The target is the Cytochrome c-type biogenesis protein H Ig-like domain-containing protein from unclassified Elusimicrobiota.

Target sequence, possibly one domain of the protein: MKRSAALAVALIAAASGACDWLTGDFRLTGTIEISPSLQARVPKTNSVLFIIAQNGGGVPVAVHRIVNPEFPATFKMSPEDLLVPGIRRRERLNVIALLNAHGNLGAPLPGDLEGRDEETVYPGDRGVRLRLNTAH

Starting antibody Fv, with heavy and light chains each numbered sequentially: VH: QVQLQQSGPRLVRPSQTLSLTCAISGDSINNIKDAWSWIRQSPSRGLEWLGRTYYFMKWSNDYAVSVKSRITVNPDTSRNQFTLQLNSVTPEDTALYYCAREKRKSGTIDIWGQGTLVTVSS VL: QSALTQPASVSGSPGQSITISCTGTSSDPLLMKFVSWYQQHPDKAPKVLLYEVSKRASGVSSRFSGSKSGNTASLTISGLQAEDQADYHCSSVTSNNLIVFGGGTKLTVL

Modelled complex:
């Protein structure tokens, strides 16, 4: 049996909001430092540094991974790191760094190190700075 | 190669819960770039995305507005499977149900299960 | 009806090119940015052909191509073959990260 074509009765002209979204040009760059008090806790081998961007609702929107980082570690997030189709150009982001010895992104285990950016970050920001200052 | 194998009852009575299982082979359910989705197909509504489960630090779900009050999609990481539960079904829930792998960034459904025709009737 | 509109049917002769349209009907700012196309033969599950408007899935013939102009995405099949007779579906992603499908198009090869 043939399917009937849907008829569009009315279209509301879209407001010009397409420039407010990033899909293929997302970027974020910065540096992860480690607190001197935690330096001895850094795994010597088999460590993974995750850089995670979350939106204002706490939803992860991008993740970047660095294997066996040396500190201070520089990072560049790009469109390949996105976990969602797009984000608003002025999306308020919180950035989290997690360092662990097991390479899995899940519930924190004892010895995992964390740092959070206290300042709001926006897509396209350069020179984002985080410090690993919390041990689990 | 990645395959999705569905199982579950094909006949469900009205007001009961429709339950289907999707087993994943050749891939891990824990991949943070993927989501695991259910889609149904009927003559009256065509293809209809129902919802997904996905893992990033914890398991999360998104559901289509039309079924949000009745649907649950659950992962089972130990068996590398995920399930659909749709409560309080009516004959309008009769459809061919697919499980699927969804690429989170693009919303692309790149792997489909074989499909299970579920009939809801007395 | 869904947020995506497709013609109910199209037809073409072997060797010709045909185009199937998928038009967004809402003001959602992401609606037409991530369009995928699926081929479905009778009694088979859908199979992805294209994603992100114009990228071909692995193993898909270069006879299948995709494009977008304004609020309309198009799937073009060149060198039409009998085996192309199938249903074709488009999908996209909303700004709330939900997936929507078009109504589907039945392609008849004459």
């Amino acid at each position: 049996m043939k399917r009937s074509a849907a008829l569009a009765v009315a279209l509301i002209a879209a407001a010009s909001g397409a420039c407010d979204w990033l899909t293929g040009d997302f970027r974020l760059t910065g540096t992860i430092e480690i607190s001197p008090s935690l330096q001895a806790r850094v795994p010597k081998t088999n460590s993974v540094l995750f850089i995670i961007a979350q939106n204002g609702g706490g939803v992860p929107v991008a993740v970047h991974r660095i294997v066996n980082p040396e500190f201070p570690a520089t990072f560049k997030m790009s469109p390949e790191d996105l976990l969602v189709p797009g984000i608003r150009r002025r999306e308020r982001l919180n950035v989290i760094a997690l360092l662990n010895a097991h390479g899995n992104l899940g519930a924190p285990l004892p010895g995992d190190l964390e740092g959070r950016d206290e300042e709001t970050v926006y897509p396209g920001d350069r020179g984002v700075r985080l410090r690993l200052n919390t041990a689990h | 190669q990645v395959q999705l194998q569905q199982s579950g009852p094909r006949l469900v009575r009205p007001s009961q819960t429709l339950s289907l299982t999707c087993a994943i082979s050749g891939d891990s359910i824990n991949n943070i770039k993927d989501a695991w989705s259910w889609i149904r197909q009927s003559p009256s509504r065509g293809l209809e995305w129902l919802g997904r489960t996905y893992y990033f630090m914890k398991w999360s779900n998104d559901y289509a507005v039309s079924v949000k009050s009745r649907i649950t999609v659950n992962p089972d990481t130990s068996r590398n499977q995920f399930t659909l539960q749709l409560n309080s079904v009516t004959p309008e829930d009769t459809a061919l149900y697919y499980c699927a792998r969804e690429k989170r960034k693009s919303g692309t459904i790149d792997i489909w299960g074989q499909g299970t025709l579920v009939t809801v009737s007395s | 009806q869904s947020a995506l509109t497709q013609p109910a049917s199209v037809s073409g002769s072997p060797g010709q090119s045909i185009t199937i349209s998928c038009t967004g009907t809402s003001s959602d700012p992401l609606l037409m940015k991530f369009v995928s196309w699926y081929q479905q033969h009778p009694d088979k599950a859908p199979k992805v052909l294209l994603y992100e408007v114009s990228k071909r899935a692995s193993g898909v013939s270069s006879r299948f191509s995709g494009s977008k102009s304004g609020n309309t995405a198009s799937l073009t099949i060149s060198g039409l073959q009998a085996e192309d007779q199938a249903d074709y579906h488009c999908s996209s992603v909303t700004s709330n990260n939900l997936i929507v499908f078009g109504g589907g198009t039945k392609l008849t090869v004459l």

All structures and effects on binding described here are computed predictions, not measurements.

## Light position 29

Light Pro29 rests against the target's Trp21. What does Pro29→Leu do?

Result: It is predicted to destabilize the complex greatly. No reliable binding arrangement emerges, so contacts cannot explain the loss, though leucine may fit this loop poorly.

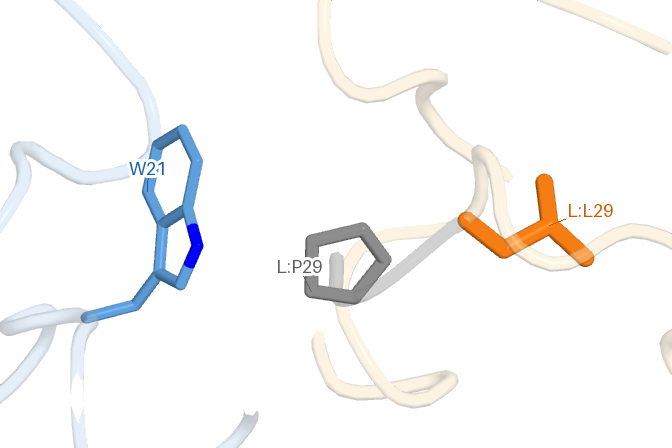
Light Pro29→Leu overlaid on the parent's pose, with the old side chain gray, the new one orange and target Trp21 blue. These views use one predicted model apiece and draw its polar contacts as dashes; the text follows the consensus of the predictions, so the two can differ.

## Light position 95

Light Ser95 also touches target Trp21. How does Ser95→Phe fare?

Result: Strong destabilization is predicted, and the antibody cannot be placed with confidence. There may be too little room for a rigid ring beside the tryptophan.

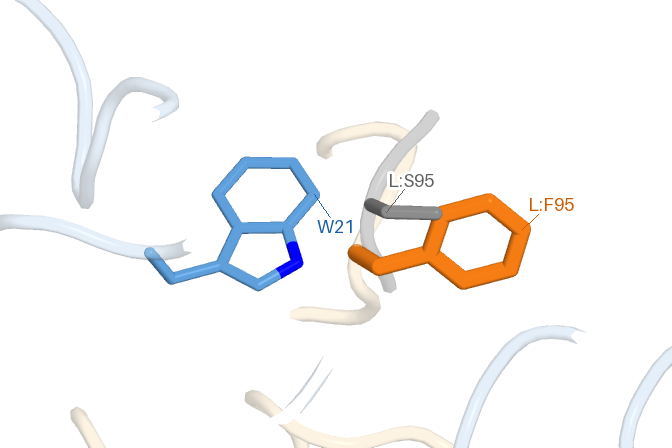
Light Ser95→Phe beside target Trp21.

## Heavy 33 and light 94

Heavy Lys33 hydrogen-bonds to the backbone of target Glu80, while light Thr94 makes no lasting contact. What comes of heavy Lys33→Leu / light Thr94→Asp?

Result: The pair is predicted to destabilize the complex, leaving its geometry uncertain. Leucine's side chain cannot make lysine's bond, but the added aspartate could also be responsible.

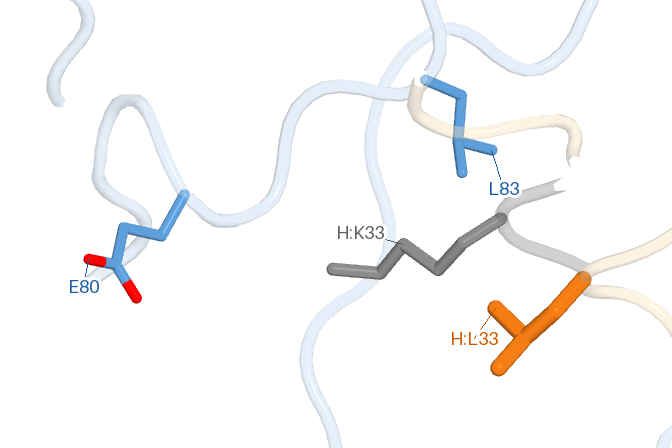
Heavy Lys33→Leu with target Glu80 and Leu83.

## Light position 34

Light Phe34 lies against target Thr23 and Pro85. What happens when Phe34→Tyr adds a hydroxyl?

Result: This candidate is predicted to stabilize the complex and becomes the parent sequence. Tyrosine stays against Pro85 and hydrogen-bonds to its backbone, a plausible source of the gain. Elsewhere, heavy Lys33, heavy Lys105 and light Leu30 pick up contacts with target Leu83, Leu82 and Pro85, respectively.

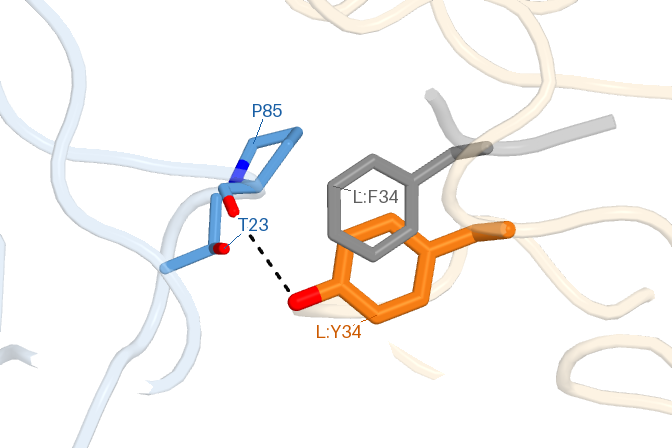
Light Phe34→Tyr with target Thr23 and Pro85.

## Light position 97

In the third light-chain binding loop, Asn97 touches target Pro85. What is the effect of Asn97→Tyr?

Result: A more stable complex is predicted, and the replacement joins the parent sequence. Tyrosine covers target Val84 and Pro85 and hydrogen-bonds to the backbone of Gly86. A broad ring with a polar tip seems to suit this nonpolar loop and its accessible backbone, even though the recently gained contacts of heavy Lys33 and light Leu30 disappear.

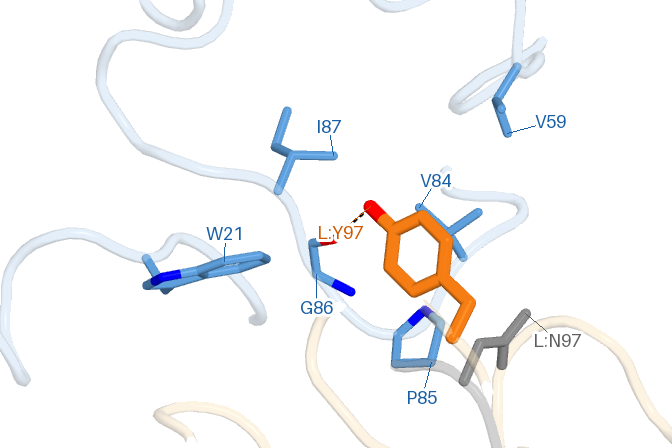
Light Asn97→Tyr among target residues including Val84, Pro85 and Gly86.

## Heavy 105 and light 34

Heavy Lys105 bonds to the backbone of target Pro79 and touches Leu82. Light Tyr34 meets target Thr23 and Pro85, bonding to the latter's backbone. What follows from heavy Lys105→Ala / light Tyr34→Val?

Result: Together they are predicted to stabilize the complex, and both enter the parent sequence. Alanine only grazes target residues 82 to 85, valine keeps the Pro85 contact, and light Lys33 gains a bond to the backbone of target Ala18. Smaller side chains may let the surfaces settle together despite two lost hydrogen bonds, but neither replacement can be credited alone.

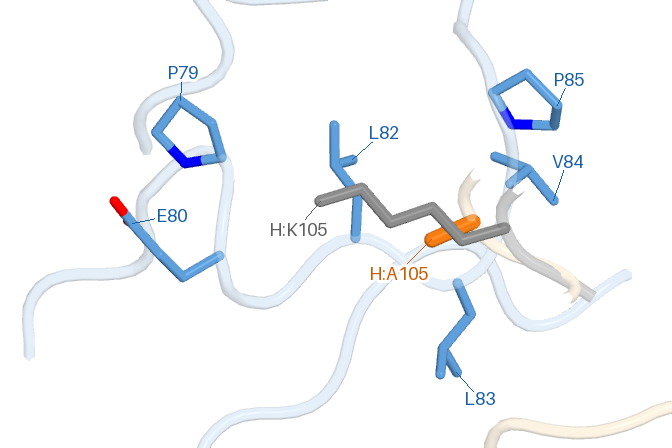
Heavy Lys105→Ala with target Pro79, Glu80 and Leu82 through Pro85.

## Heavy 55 and light 97

Heavy Tyr55 bonds to the backbone of target Leu105. Light Tyr97 now contacts target Trp21, Val84 and Pro85 and bonds to Gly86. How does heavy Tyr55→Phe / light Tyr97→Arg compare?

Result: It is predicted to destabilize the complex severely. Phenylalanine leans on Leu105, but arginine only brushes target Val59 and Val84, and heavy Arg104 loses a backbone bond to target Pro60. Losing the ring at light 97 probably contributes, although the two effects are not separated.

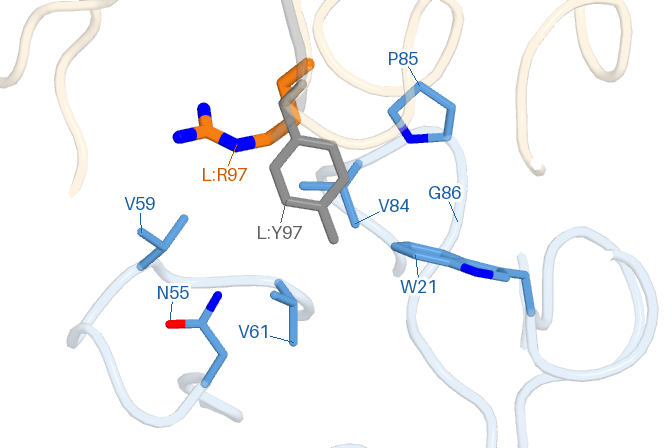
Light Tyr97→Arg among target residues including Trp21, Val59, Val84 and Pro85.

## Light position 30

Light Leu30 sits against target Trp21. What does Leu30→Phe change?

Result: Predicted stability is about the same, so the parent sequence stays. The ring reaches target Thr23, Pro85 and Gly86 as well as Trp21, while light Lys33 loses hold of target Ala18 and Thr23. These gains and losses may cancel.

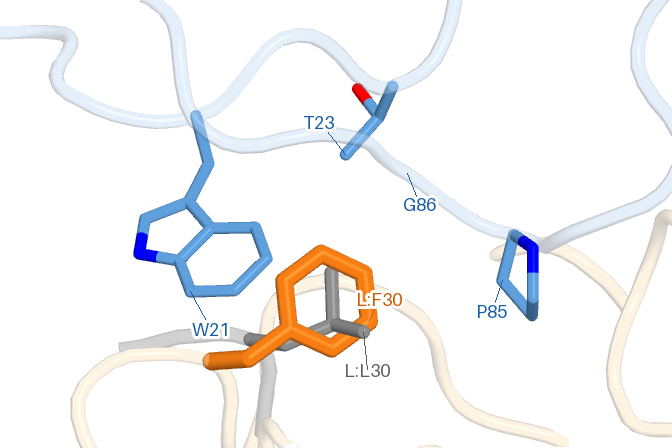
Light Leu30→Phe with target Trp21, Thr23, Pro85 and Gly86.

## Heavy position 56

Phe56, in the second heavy-chain binding loop, contacts target Ile52, Pro60, Val63, Leu83 and Leu105. What happens with Phe56→Lys?

Result: The complex is predicted to be much less stable. Lysine retains only Pro60, and new contacts from heavy Ile32 and Tyr55 do not compensate. A flexible, charged side chain is probably a poor match for this hydrophobic patch.

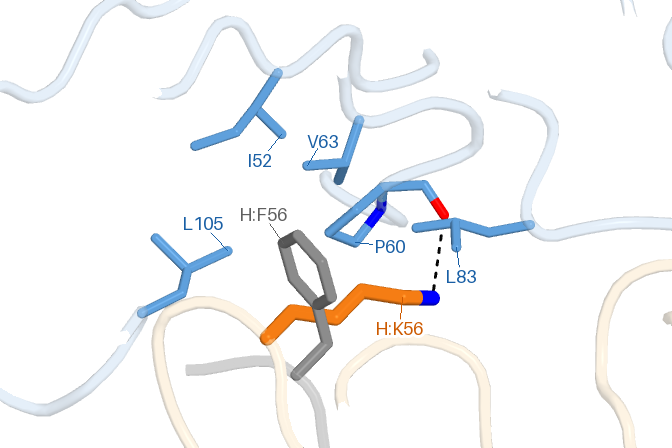
Heavy Phe56→Lys with target Ile52, Pro60, Val63, Leu83 and Leu105.

## Heavy 105 and light 97

Heavy Ala105 skims target residues 82 to 85, and light Tyr97 engages target Trp21 and Val84 through Gly86. What does heavy Ala105→Lys / light Tyr97→Leu do?

Result: The prediction is a large destabilization. Lysine recovers its contacts with target Pro79 and Leu82, but leucine touches only Val84. Earlier parents carried this lysine, so suspicion falls on the loss of tyrosine's reach and hydrogen bond, though both replacements may cost something.

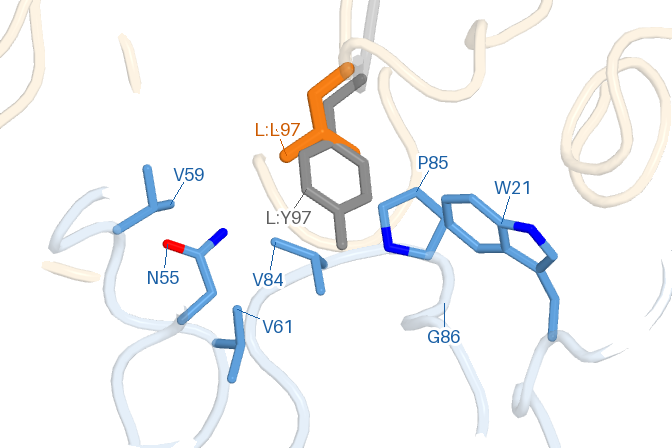
Light Tyr97→Leu among target residues including Trp21, Val84, Pro85 and Gly86.

## Heavy position 104

Arg104, in the third heavy-chain binding loop, bonds to the backbone of target Pro60 and lies against Leu83. How does Arg104→Glu fare?

Result: Reversing the charge is predicted to destabilize the complex sharply, and no dependable pose remains. Glutamate is shorter and cannot donate a hydrogen bond to a backbone carbonyl, which may explain the loss.

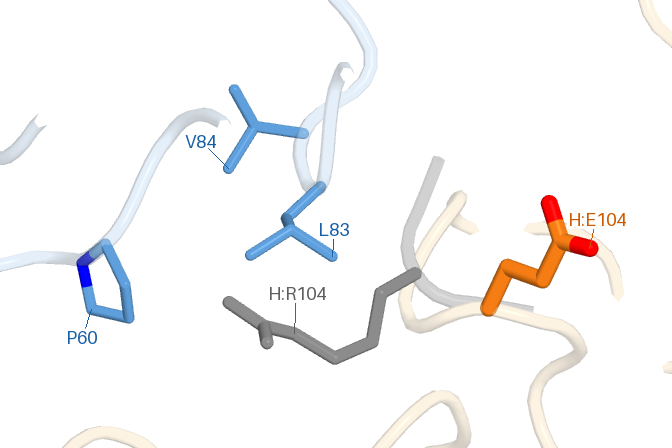
Heavy Arg104→Glu overlaid on the parent's pose, with target Pro60, Leu83 and Val84.

## Heavy 33 and light 97

Heavy Lys33 now scarcely reaches target Glu80, while light Tyr97 spans target Trp21 and Val84 through Gly86. What comes of heavy Lys33→Arg / light Tyr97→Val?

Result: This candidate is predicted to destabilize the complex greatly, and its contacts cannot be assigned reliably. Arginine preserves the charge at a marginal contact, so the short valine is the likelier cause, though it is not tested alone.

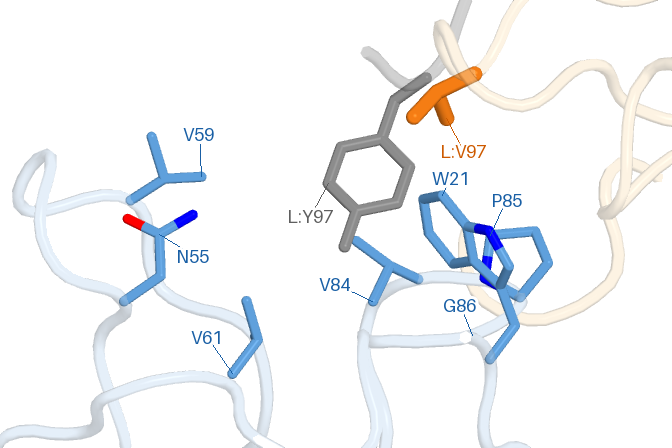
Light Tyr97→Val among target residues including Trp21, Val84, Pro85 and Gly86.

## Light 29 and 34

Light Pro29 touches target Trp21, and light Val34 touches target Pro85. What is the effect of Pro29→Asn / Val34→Lys?

Result: Little change in stability is predicted, and neither replacement is kept. Asparagine hydrogen-bonds to target Asp20, while lysine lies along Thr23 and Pro85 and bonds to the latter's backbone. Heavy Arg104 moves its bond from target Pro60 to Leu83, and light Lys33 from target Ala18 to Trp21. One set of polar contacts seems to stand in for another.

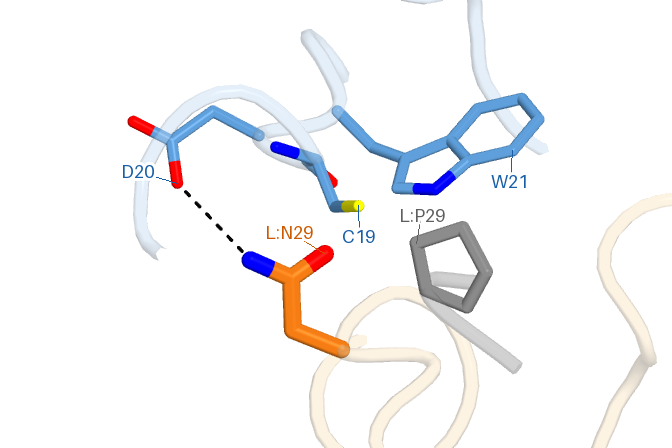
Light Pro29→Asn with target Cys19, Asp20 and Trp21.

## Light position 95 again

Light Ser95 still adjoins target Trp21. What happens with Ser95→Ile?

Result: The complex is predicted to be about as stable as before, and serine is retained. Isoleucine keeps the Trp21 contact, light Lys33 shifts onto that same residue, and heavy Arg104 again bonds to target Leu83. The site appears to accept a branched side chain more readily than phenylalanine's ring.

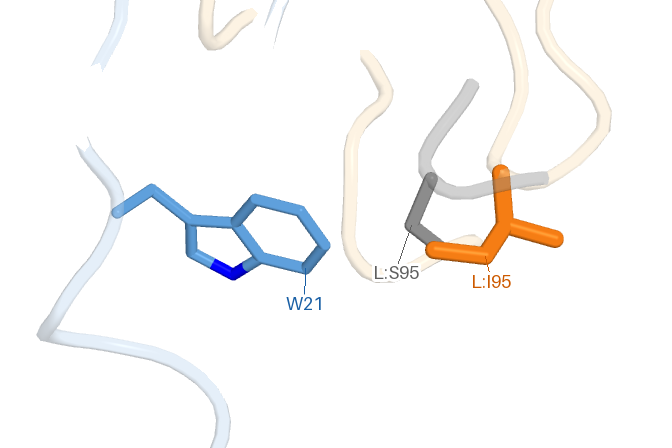
Light Ser95→Ile beside target Trp21.

## Heavy 56 and 104

Heavy Phe56 occupies the target's hydrophobic patch, and heavy Arg104 engages target Pro60 and Leu83. How does Phe56→Leu / Arg104→Tyr compare?

Result: A major loss of stability is predicted. Leucine keeps target Pro60 and Leu105 but misses Ile52, Val63 and Leu83. Tyrosine touches target Leu83 and Val84 without arginine's backbone bond. An underfilled patch, the missing bond or both could account for the drop.

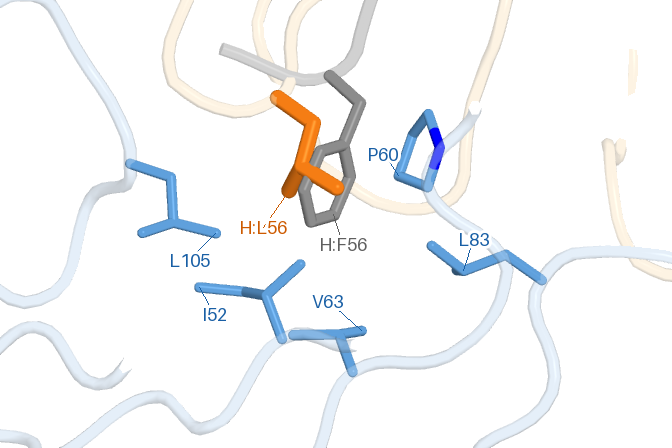
Heavy Phe56→Leu with target Ile52, Pro60, Val63, Leu83 and Leu105.

## Heavy 55 and light 93

Heavy Tyr55 bonds to the backbone of target Leu105, and light Val93 rests on target Pro85. What does heavy Tyr55→Phe / light Val93→Tyr do?

Result: The pair is predicted to destabilize the complex. Phenylalanine contacts target Leu105 and Gly106, the new tyrosine stays on Pro85, and heavy Met57 forms a backbone-to-backbone bond with Leu105. The cost may lie in the missing hydroxyl at heavy 55, or in bulk at light 93 that reaches no new partner.

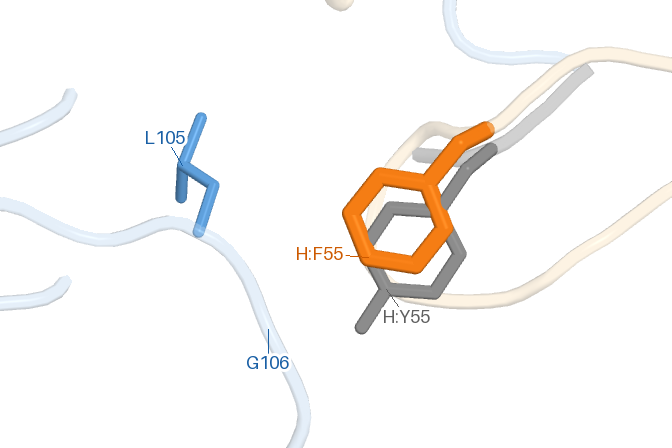
Heavy Tyr55→Phe with target Leu105 and Gly106.

## Heavy 105 and light 95

Heavy Ala105 lightly meets target residues 82 to 85, and light Ser95 touches target Trp21. What follows from heavy Ala105→Gly / light Ser95→Lys?

Result: Destabilization is predicted, so the parent sequence stands. Glycine makes a backbone-to-backbone bond with target Leu83, and lysine remains against Trp21. The contacts offer no clear explanation, though added loop flexibility or the new charge could play a part.

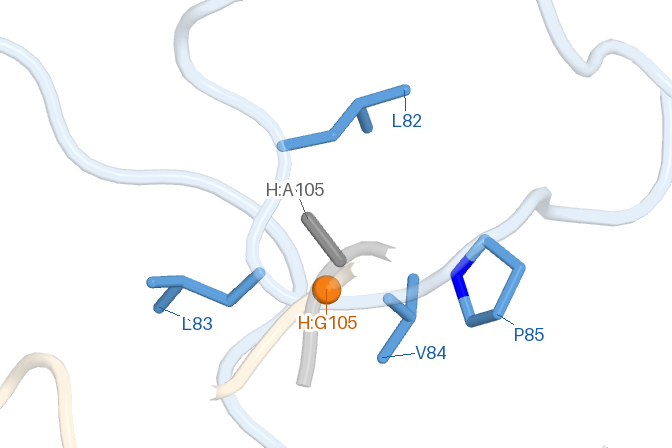
Heavy Ala105→Gly with target Leu82, Leu83, Val84 and Pro85.

## What does this target want from a binder?

The best design overall carries heavy Lys105→Ala / light Phe34→Val / light Asn97→Tyr and is predicted to form a far more stable complex than the starting antibody, with a confidently modelled interface.

Its sequence: VH: QVQLQQSGPRLVRPSQTLSLTCAISGDSINNIKDAWSWIRQSPSRGLEWLGRTYYFMKWSNDYAVSVKSRITVNPDTSRNQFTLQLNSVTPEDTALYYCAREKRASGTIDIWGQGTLVTVSS VL: QSALTQPASVSGSPGQSITISCTGTSSDPLLMKVVSWYQQHPDKAPKVLLYEVSKRASGVSSRFSGSKSGNTASLTISGLQAEDQADYHCSSVTSNYLIVFGGGTKLTVL

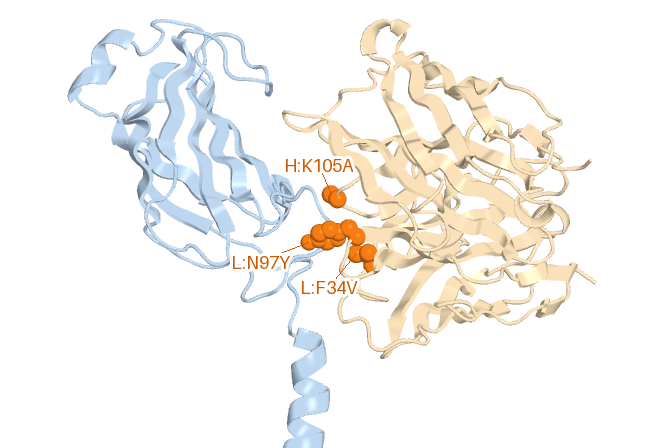
The whole final complex, with the target pale blue, the antibody pale orange and side chains that differ from the start as orange spheres.

The predictions favor two aromatic anchors. Heavy Phe56 fills the patch formed by target Ile52, Pro60, Val63, Leu83 and Leu105. Light Tyr97 covers target Trp21, Val84 and Pro85 while bonding to the Gly86 backbone. They also favor keeping heavy Arg104 and, less certainly, heavy Tyr55, both of which can donate hydrogen bonds to the target's backbone.

Around these positions, small side chains at heavy 105 and light 34 do well together as alanine and valine, with light Val34 and Val93 against target Pro85. Light Pro29, Leu30 and Ser95 surround target Trp21 and allow some variation without predicted gain: phenylalanine at 30, isoleucine at 95, or asparagine at 29 paired with lysine at 34.

The predictions argue against lysine at heavy 56, glutamate at heavy 104, leucine at light 29 and phenylalanine at light 95. Every candidate that gives up light Tyr97 also fares much worse, though each carries a second replacement. Extra contacts alone do not ensure a gain in predicted stability, which seems to depend more on how well each side chain's shape and chemistry match its site.